# Editing a minibinder against a Ralstonia solanacearum enzyme related to lactoylglutathione lyase

Target sequence: MASVINWFEIPTADFPRAVTFYEHVFDTRLKQEDMGELRMGVFPAGETTVHGALVHGQGFAPSDRGSVLYLNAPDLDTVLERVNGNGGQCVFGPMTLPDHMGRIAHIVDTEGNRIGLHEPDATTQAYLLQP

Starting binder: GRTAEDSVTVDGEKVTATLSVLDDGGNYLLLRIKYESGREQEIPIPFLWVKNPDPDNPPEFEFSDYNTKITFRLRLYYNPETEEVRITIRQ

This is the structural model for those sequences.
Amino acid sequence: MASVINWFEIPTADFPRAVTFYEHVFDTRLKQEDMGELRMGVFPAGETTVHGALVHGQGFAPSDRGSVLYLNAPDLDTVLERVNGNGGQCVFGPMTLPDHMGRIAHIVDTEGNRIGLHEPDATTQAYLLQP
Amino acid sequence: GRTAEDSVTVDGEKVTATLSVLDDGGNYLLLRIKYESGREQEIPIPFLWVKNPDPDNPPEFEFSDYNTKITFRLRLYYNPETEEVRITIRQ
Repeated sequence: MASVINWFEIPTADFPRAVTFYEHVFDTRLKQEDMGELRMGVFPAGETTVHGALVHGQGFAPSDRGSVLYLNAPDLDTVLERVNGNGGQCVFGPMTLPDHMGRIAHIVDTEGNRIGLHEPDATTQAYLLQP
Repeated sequence: GRTAEDSVTVDGEKVTATLSVLDDGGNYLLLRIKYESGREQEIPIPFLWVKNPDPDNPPEFEFSDYNTKITFRLRLYYNPETEEVRITIRQ
């Protein structure tokens, strides 16, 4: 079953700072691309998974309000330590969810976005099968 | 009613948890955690996490605040027919 989300974008005010934060926090490398007047840092993803990017440009303003994206954090404690060590802040949690749905937290990144983190449990199938 | 609150002291700090039904009729409740320092945290709780309420055994959430390492447990109850909420917080 496919997700209703095909692509996500996280706005940035300082693109190099944001790239550094997310690369360190998720121990990854973003592919930096220009798309017209936008500058993007694309997260690596598998062929069948949702893709997304950091975006810098007109009309993309960081905010701690609105939609919250939950990013995959299989080792939530390690991810939170990296957030704290790279200029972000944990502002909610960690919180263990009932029914083996894993753990969540909210952070504020270096840009001021409020971002969710989700650590799946081995039995999070019940969460993924929700209507 | 549409809001409920409970408090506990953990390691000498009073922690207050409030659960509210939102006026705009969304599919979530608002959970607010307030610490004695005045620091507050809020998160939406989707109805799915508290669906099918059993007033004798509401779902339990374990919270371990990253900043203070204070750990506590919450039990959240929501009845969608009456919009009644209940909350308990304990170590």

All structures and outcomes here are computational predictions, with no experimental check behind them.

## Step 1: E42D+L48I

The starting binder is our first working design. Its strand residue E42 makes a backbone hydrogen bond to target R114, while its loop residue L48 has no steady target contact. Swapped in together, E42D+L48I leave predicted binding about the same, and neither is kept.

D42 retains the hydrogen bond and adds a salt bridge with target R114, and I48 makes no lasting contact. The new charge pair may earn little because it has to compete with water.

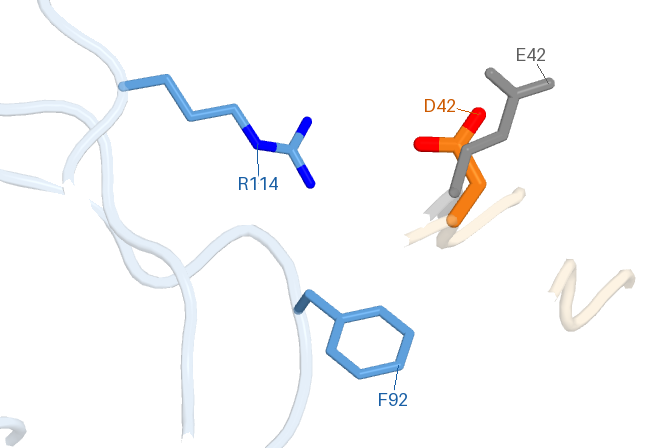
E42D near target F92 and R114, with the old side chain in gray, the new one in orange and target residues in blue. Throughout, dashed lines are the polar contacts of just the one model drawn; the text follows the consensus of the predictions, so the two can differ.

## Step 2: I43V+Y66I

Binder I43 sits on a strand against target F92 and H106. Binder Y66, in a loop, rests against target L80, N84 and C90 and hydrogen-bonds to E81 and the backbones of L80 and G93. Swapping in I43V+Y66I is predicted to give a far weaker binder, so both are dropped.

The variant cannot be placed confidently on the target. Both side chains shrink and the tyrosine hydroxyl disappears, so lost packing and hydrogen bonding are plausible causes, though either edit could be responsible.

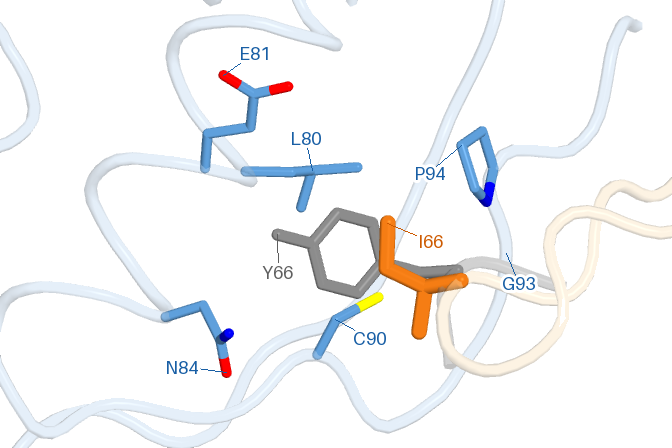
Y66I with target L80, E81, N84, C90, G93 and P94.

## Step 3: D23E

The binder is altered by D23E, at a loop position with no steady target contact. Its modelled grip stays about as it was, and the working design keeps D23.

E23 does not engage the target either. One extra methylene with the same charge, away from the interface, probably changes little.

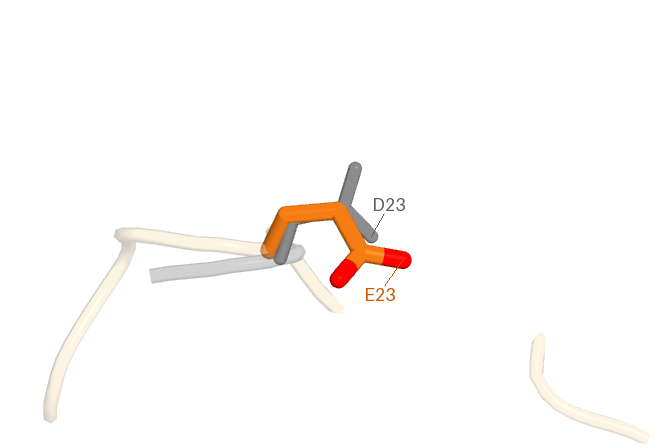
D23E, with no target residue near enough to draw.

## Step 4: E62S+Y66H

Binder strand residue E62 pairs backbone to backbone with target T96, and binder Y66 reaches the target's helical residues L80, E81 and N84. Engineered into the working design, E62S+Y66H loosen predicted binding and are discarded.

No reliable bound arrangement emerges. Serine can still offer a backbone hydrogen bond, which makes the smaller, more polar ring at 66 the likelier cause, but the pair does not isolate it.

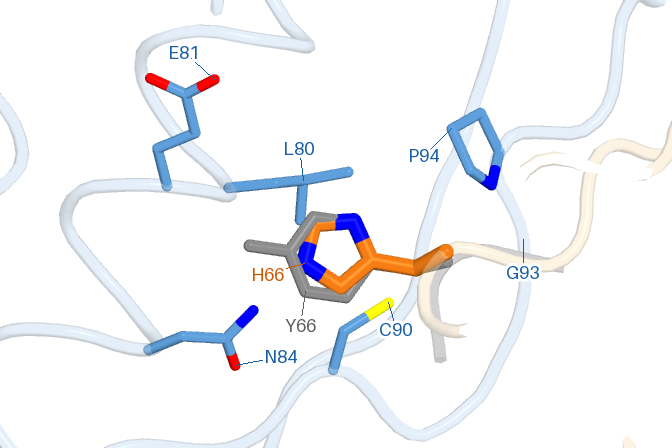
Y66H among target L80, E81, N84, C90, G93 and P94.

## Step 5: F61L+D65Y

On the same binder strand, F61 lies against target M95, L97 and P98, and D65 just grazes target G93. Swapped into the working design, F61L+D65Y severely impair predicted binding, and neither goes forward.

The complex is too uncertain to read new contacts from. Leucine may cover the nonpolar target loop less well than a phenyl ring, or tyrosine may fit poorly at 65, or both.

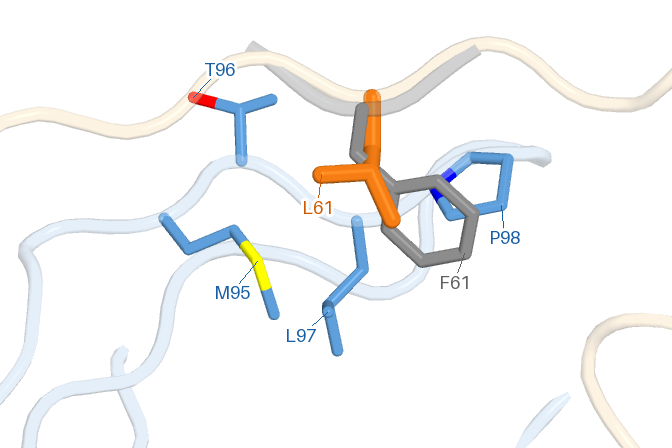
F61L laid onto the earlier design's pose, beside target M95, T96, L97 and P98.

## Step 6: D65N

Here binder D65, with its marginal contact to target G93, changes alone. Swapping in D65N is expected to leave a weaker binder, so the aspartate stays.

The variant has no dependable pose. Asparagine is nearly the same size but neutral, suggesting that the carboxylate matters, perhaps for the local shape next to binder Y66. The contacts themselves do not explain the loss.

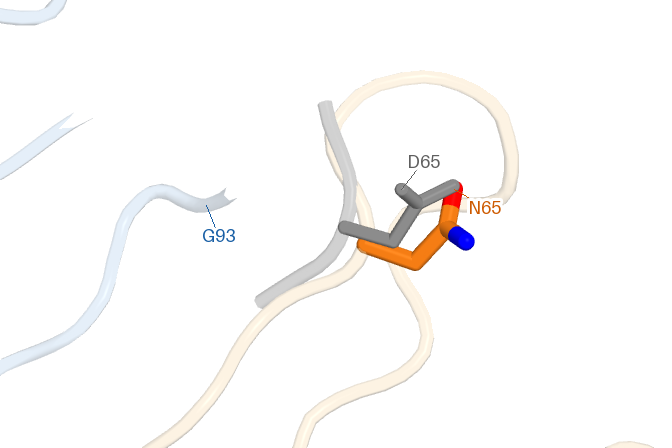
D65N next to target G93.

## Step 7: I45M

The binder is altered by I45M, at a strand position that only brushes target M95. Its predicted grip is greatly tightened, and this becomes the working design.

M45 itself still only brushes M95. The gains appear elsewhere: binder L31 now lies against target F92 and M95, and binder Q41 hydrogen-bonds to the backbone of target G93. Trading a beta-branched side chain for a flexible one may let the neighboring residues settle closer to the target.

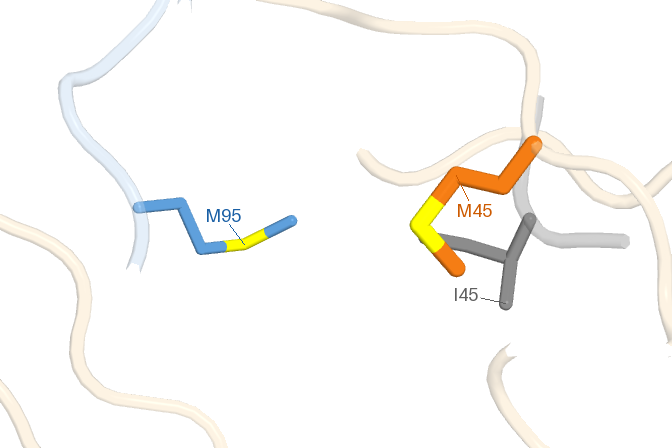
I45M beside target M95.

## Step 8: I43N+P59W

Binder I43 contacts target F92 and H106, and binder P59, on another strand, meets target P98. Engineered into the working design, I43N+P59W sharply loosen computed binding and are dropped.

N43 keeps F92 but loses H106, W59 still meets P98, and binder M45 now presses on target M95. An amide beside an aromatic ring may give up water without finding a hydrogen-bond partner, although the bulky tryptophan could also contribute.

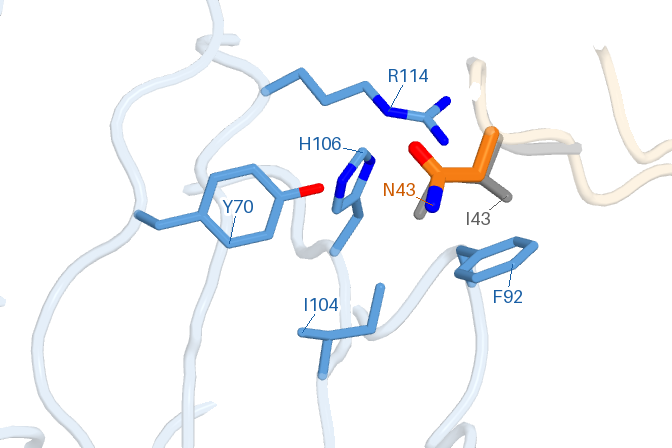
I43N with target Y70, F92, I104, H106 and R114.

## Step 9: E42F+W49V

Binder E42 has its backbone bond to target R114, while the binder's loop residue W49 nestles against target L97, M101 and I104. Swapped into the working design, E42F+W49V impair predicted binding and are not kept.

F42 holds the bond and also leans on R114, but V49 has no steady contact. Binder L31 loses target F92, binder Q41 loses its bond to target G93, and binder S64 stops packing against target P94. Valine is probably too short for the hydrophobic patch that tryptophan covers, though E42F may share the blame.

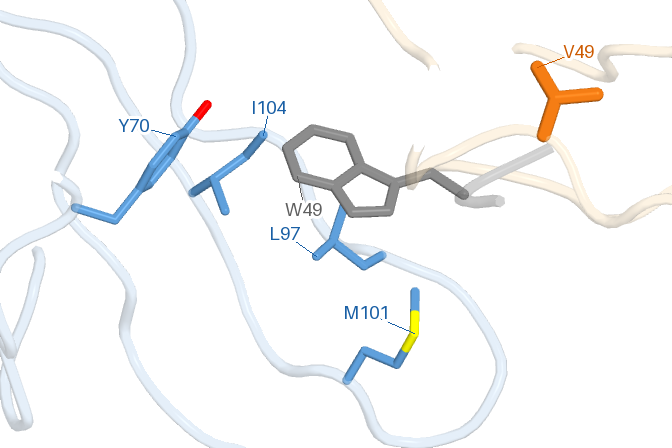
W49V with target Y70, L97, M101 and I104.

## Step 10: I43L

Binder I43, against target F92 and H106, is exchanged for its isomer. Swapping in I43L gives an about equally good binder in the prediction, so the working design is unchanged.

L43 keeps both partners and adds target I104. The site seems to accept either branching pattern at this size, and the extra contact brings no clear benefit.

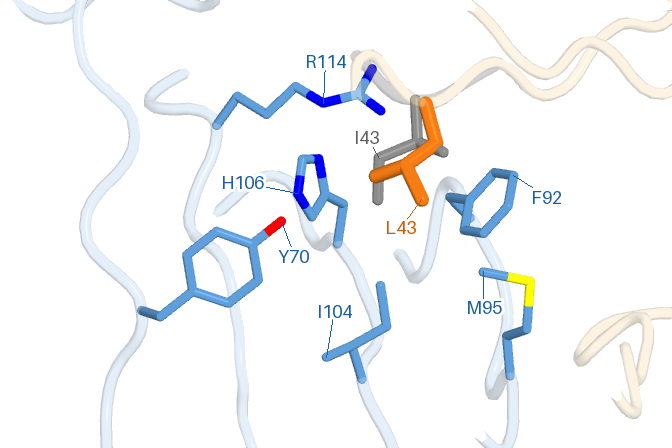
I43L among target Y70, F92, M95, I104, H106 and R114.

## Step 11: D23E

The binder, now carrying M45, is again altered by D23E, in a loop position that still lacks a target partner. Its computed grip is essentially unchanged, and the edit is left out.

E23 again finds nothing to hold, consistent with a position outside the interface.

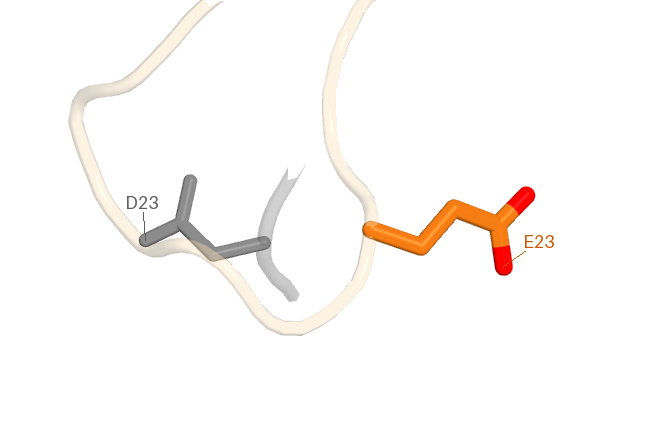
D23E, with no target residue within drawing range.

## Step 12: E42F+S64Q

Binder E42 bonds through its backbone to target R114. Binder strand residue S64 touches target P94 and shares a backbone hydrogen bond with it. Engineered into the working design, E42F+S64Q loosen modelled binding, so both are dropped.

Those contacts all survive, F42 adds packing against R114, and binder Y66 picks up target P94, so the contacts do not explain the decline. Both pairs containing E42F fare worse, which casts suspicion on it without isolating it.

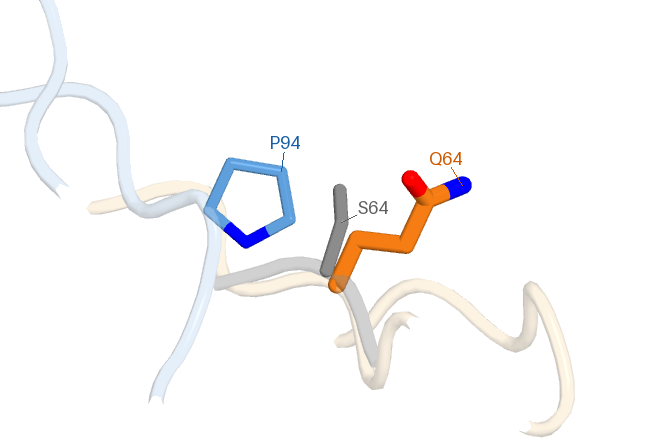
S64Q beside target P94.

## Step 13: P59S+E62I

Binder P59 rests on target P98, and binder E62 meets target T96 only through their backbones. Swapped into the working design, P59S+E62I boost predicted binding, and both are carried forward.

S59 still touches P98, and I62 adds packing against T96 to the backbone bond, while binder L31 loses target F92. Isoleucine suits strands, and replacing proline restores a backbone NH, so a better-formed strand is one possible explanation. Neither edit can be credited alone.

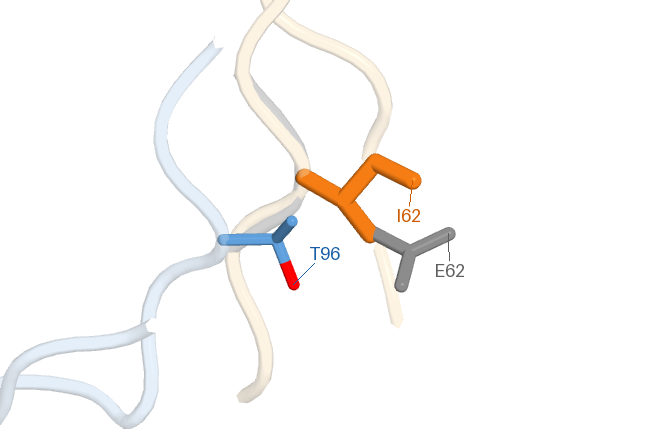
E62I beside target T96.

## Step 14: I43M+I62T

Binder I43 lies against target F92 and H106, and binder I62 against target T96. Swapping in I43M+I62T is predicted to leave a much weaker binder, and the pair is rejected.

M43 keeps its partners and adds target I104, and binder L31 regains F92. T62 keeps the backbone bond but loses the packing on T96. Holding a flexible methionine still may be costly, or threonine may be unfavorable here, but the contacts hardly account for so large a drop.

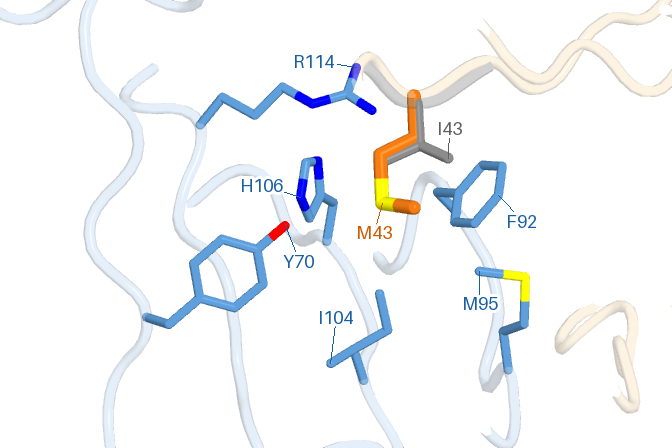
I43M with target Y70, F92, M95, I104, H106 and R114.

## Step 15: L31T

The binder is altered by L31T, at a strand position resting on target M95. Its predicted grip is drastically loosened, so L31 stays.

No trustworthy pose remains. Since this is a single edit, the loss belongs to position 31. Threonine is shorter and more polar, and probably cannot sustain the hydrophobic packing against M95 or within the binder.

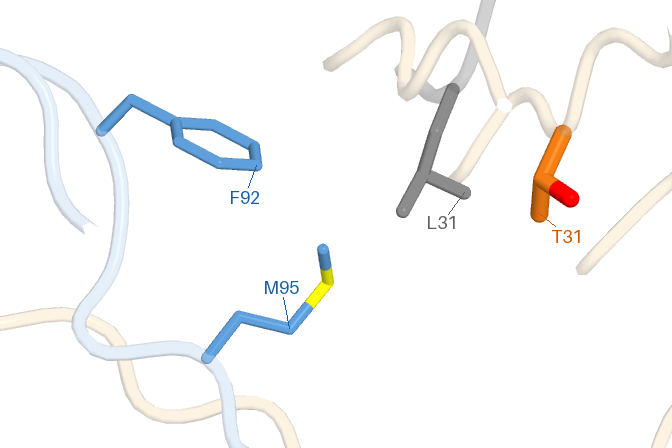
L31T near target F92 and M95.

## Step 16: I43L+P44E

Binder I43 touches target F92 and H106, while its strand neighbor P44 has no steady target contact. Engineered into the working design, I43L+P44E tighten predicted binding, and both are kept.

L43 touches the same two residues, and E44 gains no partner. I43L alone is neutral in step 10, which points toward P44E or the combination, though the background has changed since then. Removing a proline may regularize the strand that presents binder residues 41 to 45.

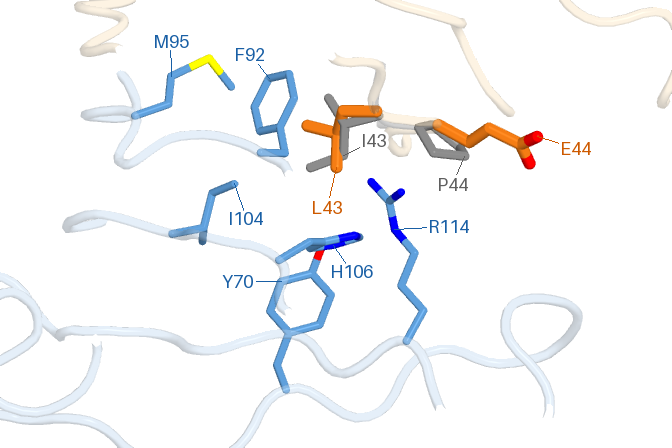
I43L+P44E with target Y70, F92, M95, I104, H106 and R114.

## Step 17: N52S+I62E

Binder loop residue N52 has no lasting target contact, and binder I62 has both packing and a backbone bond with target T96. Swapped into the working design, N52S+I62E do not appreciably alter predicted binding, and neither is adopted.

S52 remains unengaged. E62 keeps only the backbone bond, and binder L43 gains target I104. The packing on T96 appears dispensable in this setting.

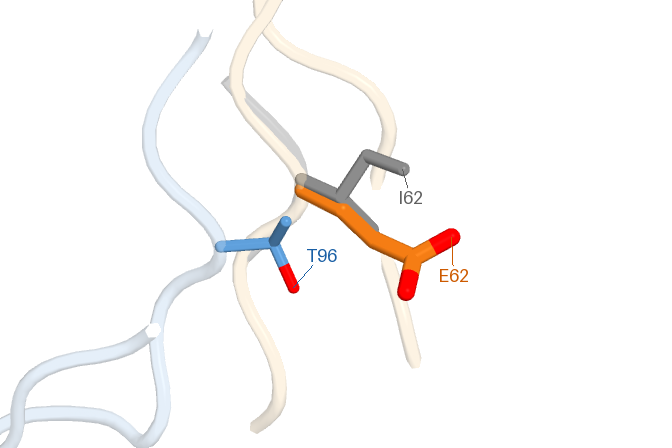
I62E next to target T96.

## Step 18: I62E

Binder I62, against target T96, now reverts to glutamate by itself. Swapping in I62E is expected to leave about as good a binder, so the working design retains I62.

The backbone bond again persists without the packing. Binder L43 gains target I104, while binder K51 loses target D99. This weakens the case for isoleucine as the source of the gain in step 13 and hints at P59S, which is never tested alone.

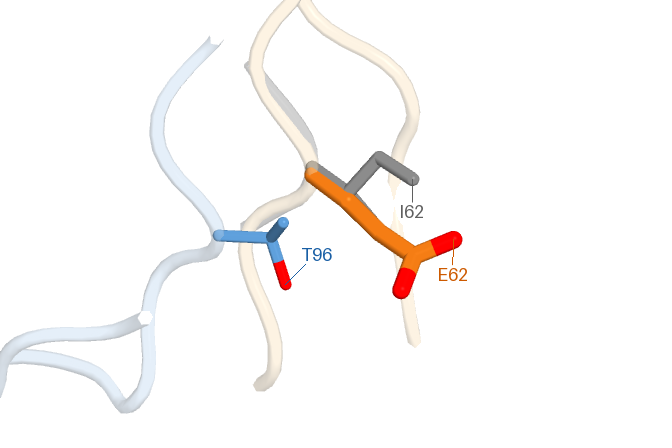
The single edit I62E beside target T96.

## The resulting design

The best design overall is the one from step 16, carrying I43L+P44E+I45M+P59S+E62I. It is predicted to bind far better than the start, with a confidently modelled interface.

Final binder: GRTAEDSVTVDGEKVTATLSVLDDGGNYLLLRIKYESGREQELEMPFLWVKNPDPDNPSEFIFSDYNTKITFRLRLYYNPETEEVRITIRQ

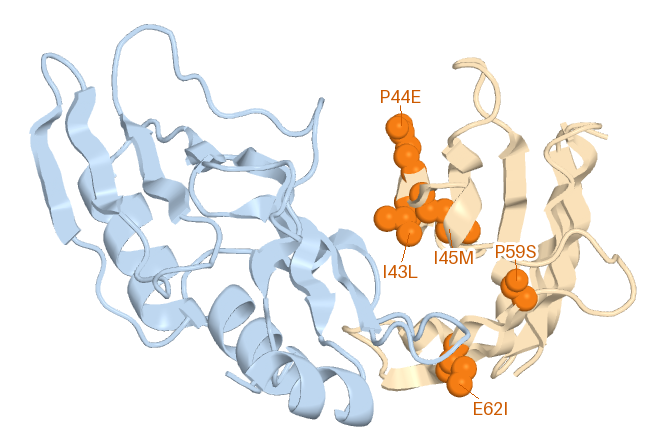
The whole final complex, with the target in pale blue, the binder in pale orange and side chains that differ from the start as orange spheres.

## What this target wants from a binder

The predictions favor hydrophobic cover along the target stretch from F92 to P98. Binder L31 and F63 meet target F92 and M95, binder F61 meets M95, L97 and P98, and leucine or isoleucine at binder position 43 meets F92 and H106. Two large aromatics extend that surface: binder W49 against target Y70, L97, M101 and I104, and binder Y66 against target L80, N84 and C90.

Hydrogen bonds involving backbone appear to set the alignment, linking binder 62, 64 and 66 to target T96, P94 and G93, binder Q41 to target G93, and binder E42 to target R114. Position 62 accepts isoleucine or glutamate, and position 42 tolerates either acid. The predictions also favor methionine at binder 45 and the paired edits that remove the strand prolines at 44 and 59.

They disfavor threonine at binder 31 and asparagine at 65. On the less direct evidence of paired edits, they also argue against shrinking W49, F61 or Y66, putting valine, asparagine or methionine at 43, or putting phenylalanine at 42. An added contact alone is a poor guide, since several variants gain one with no improvement in predicted binding.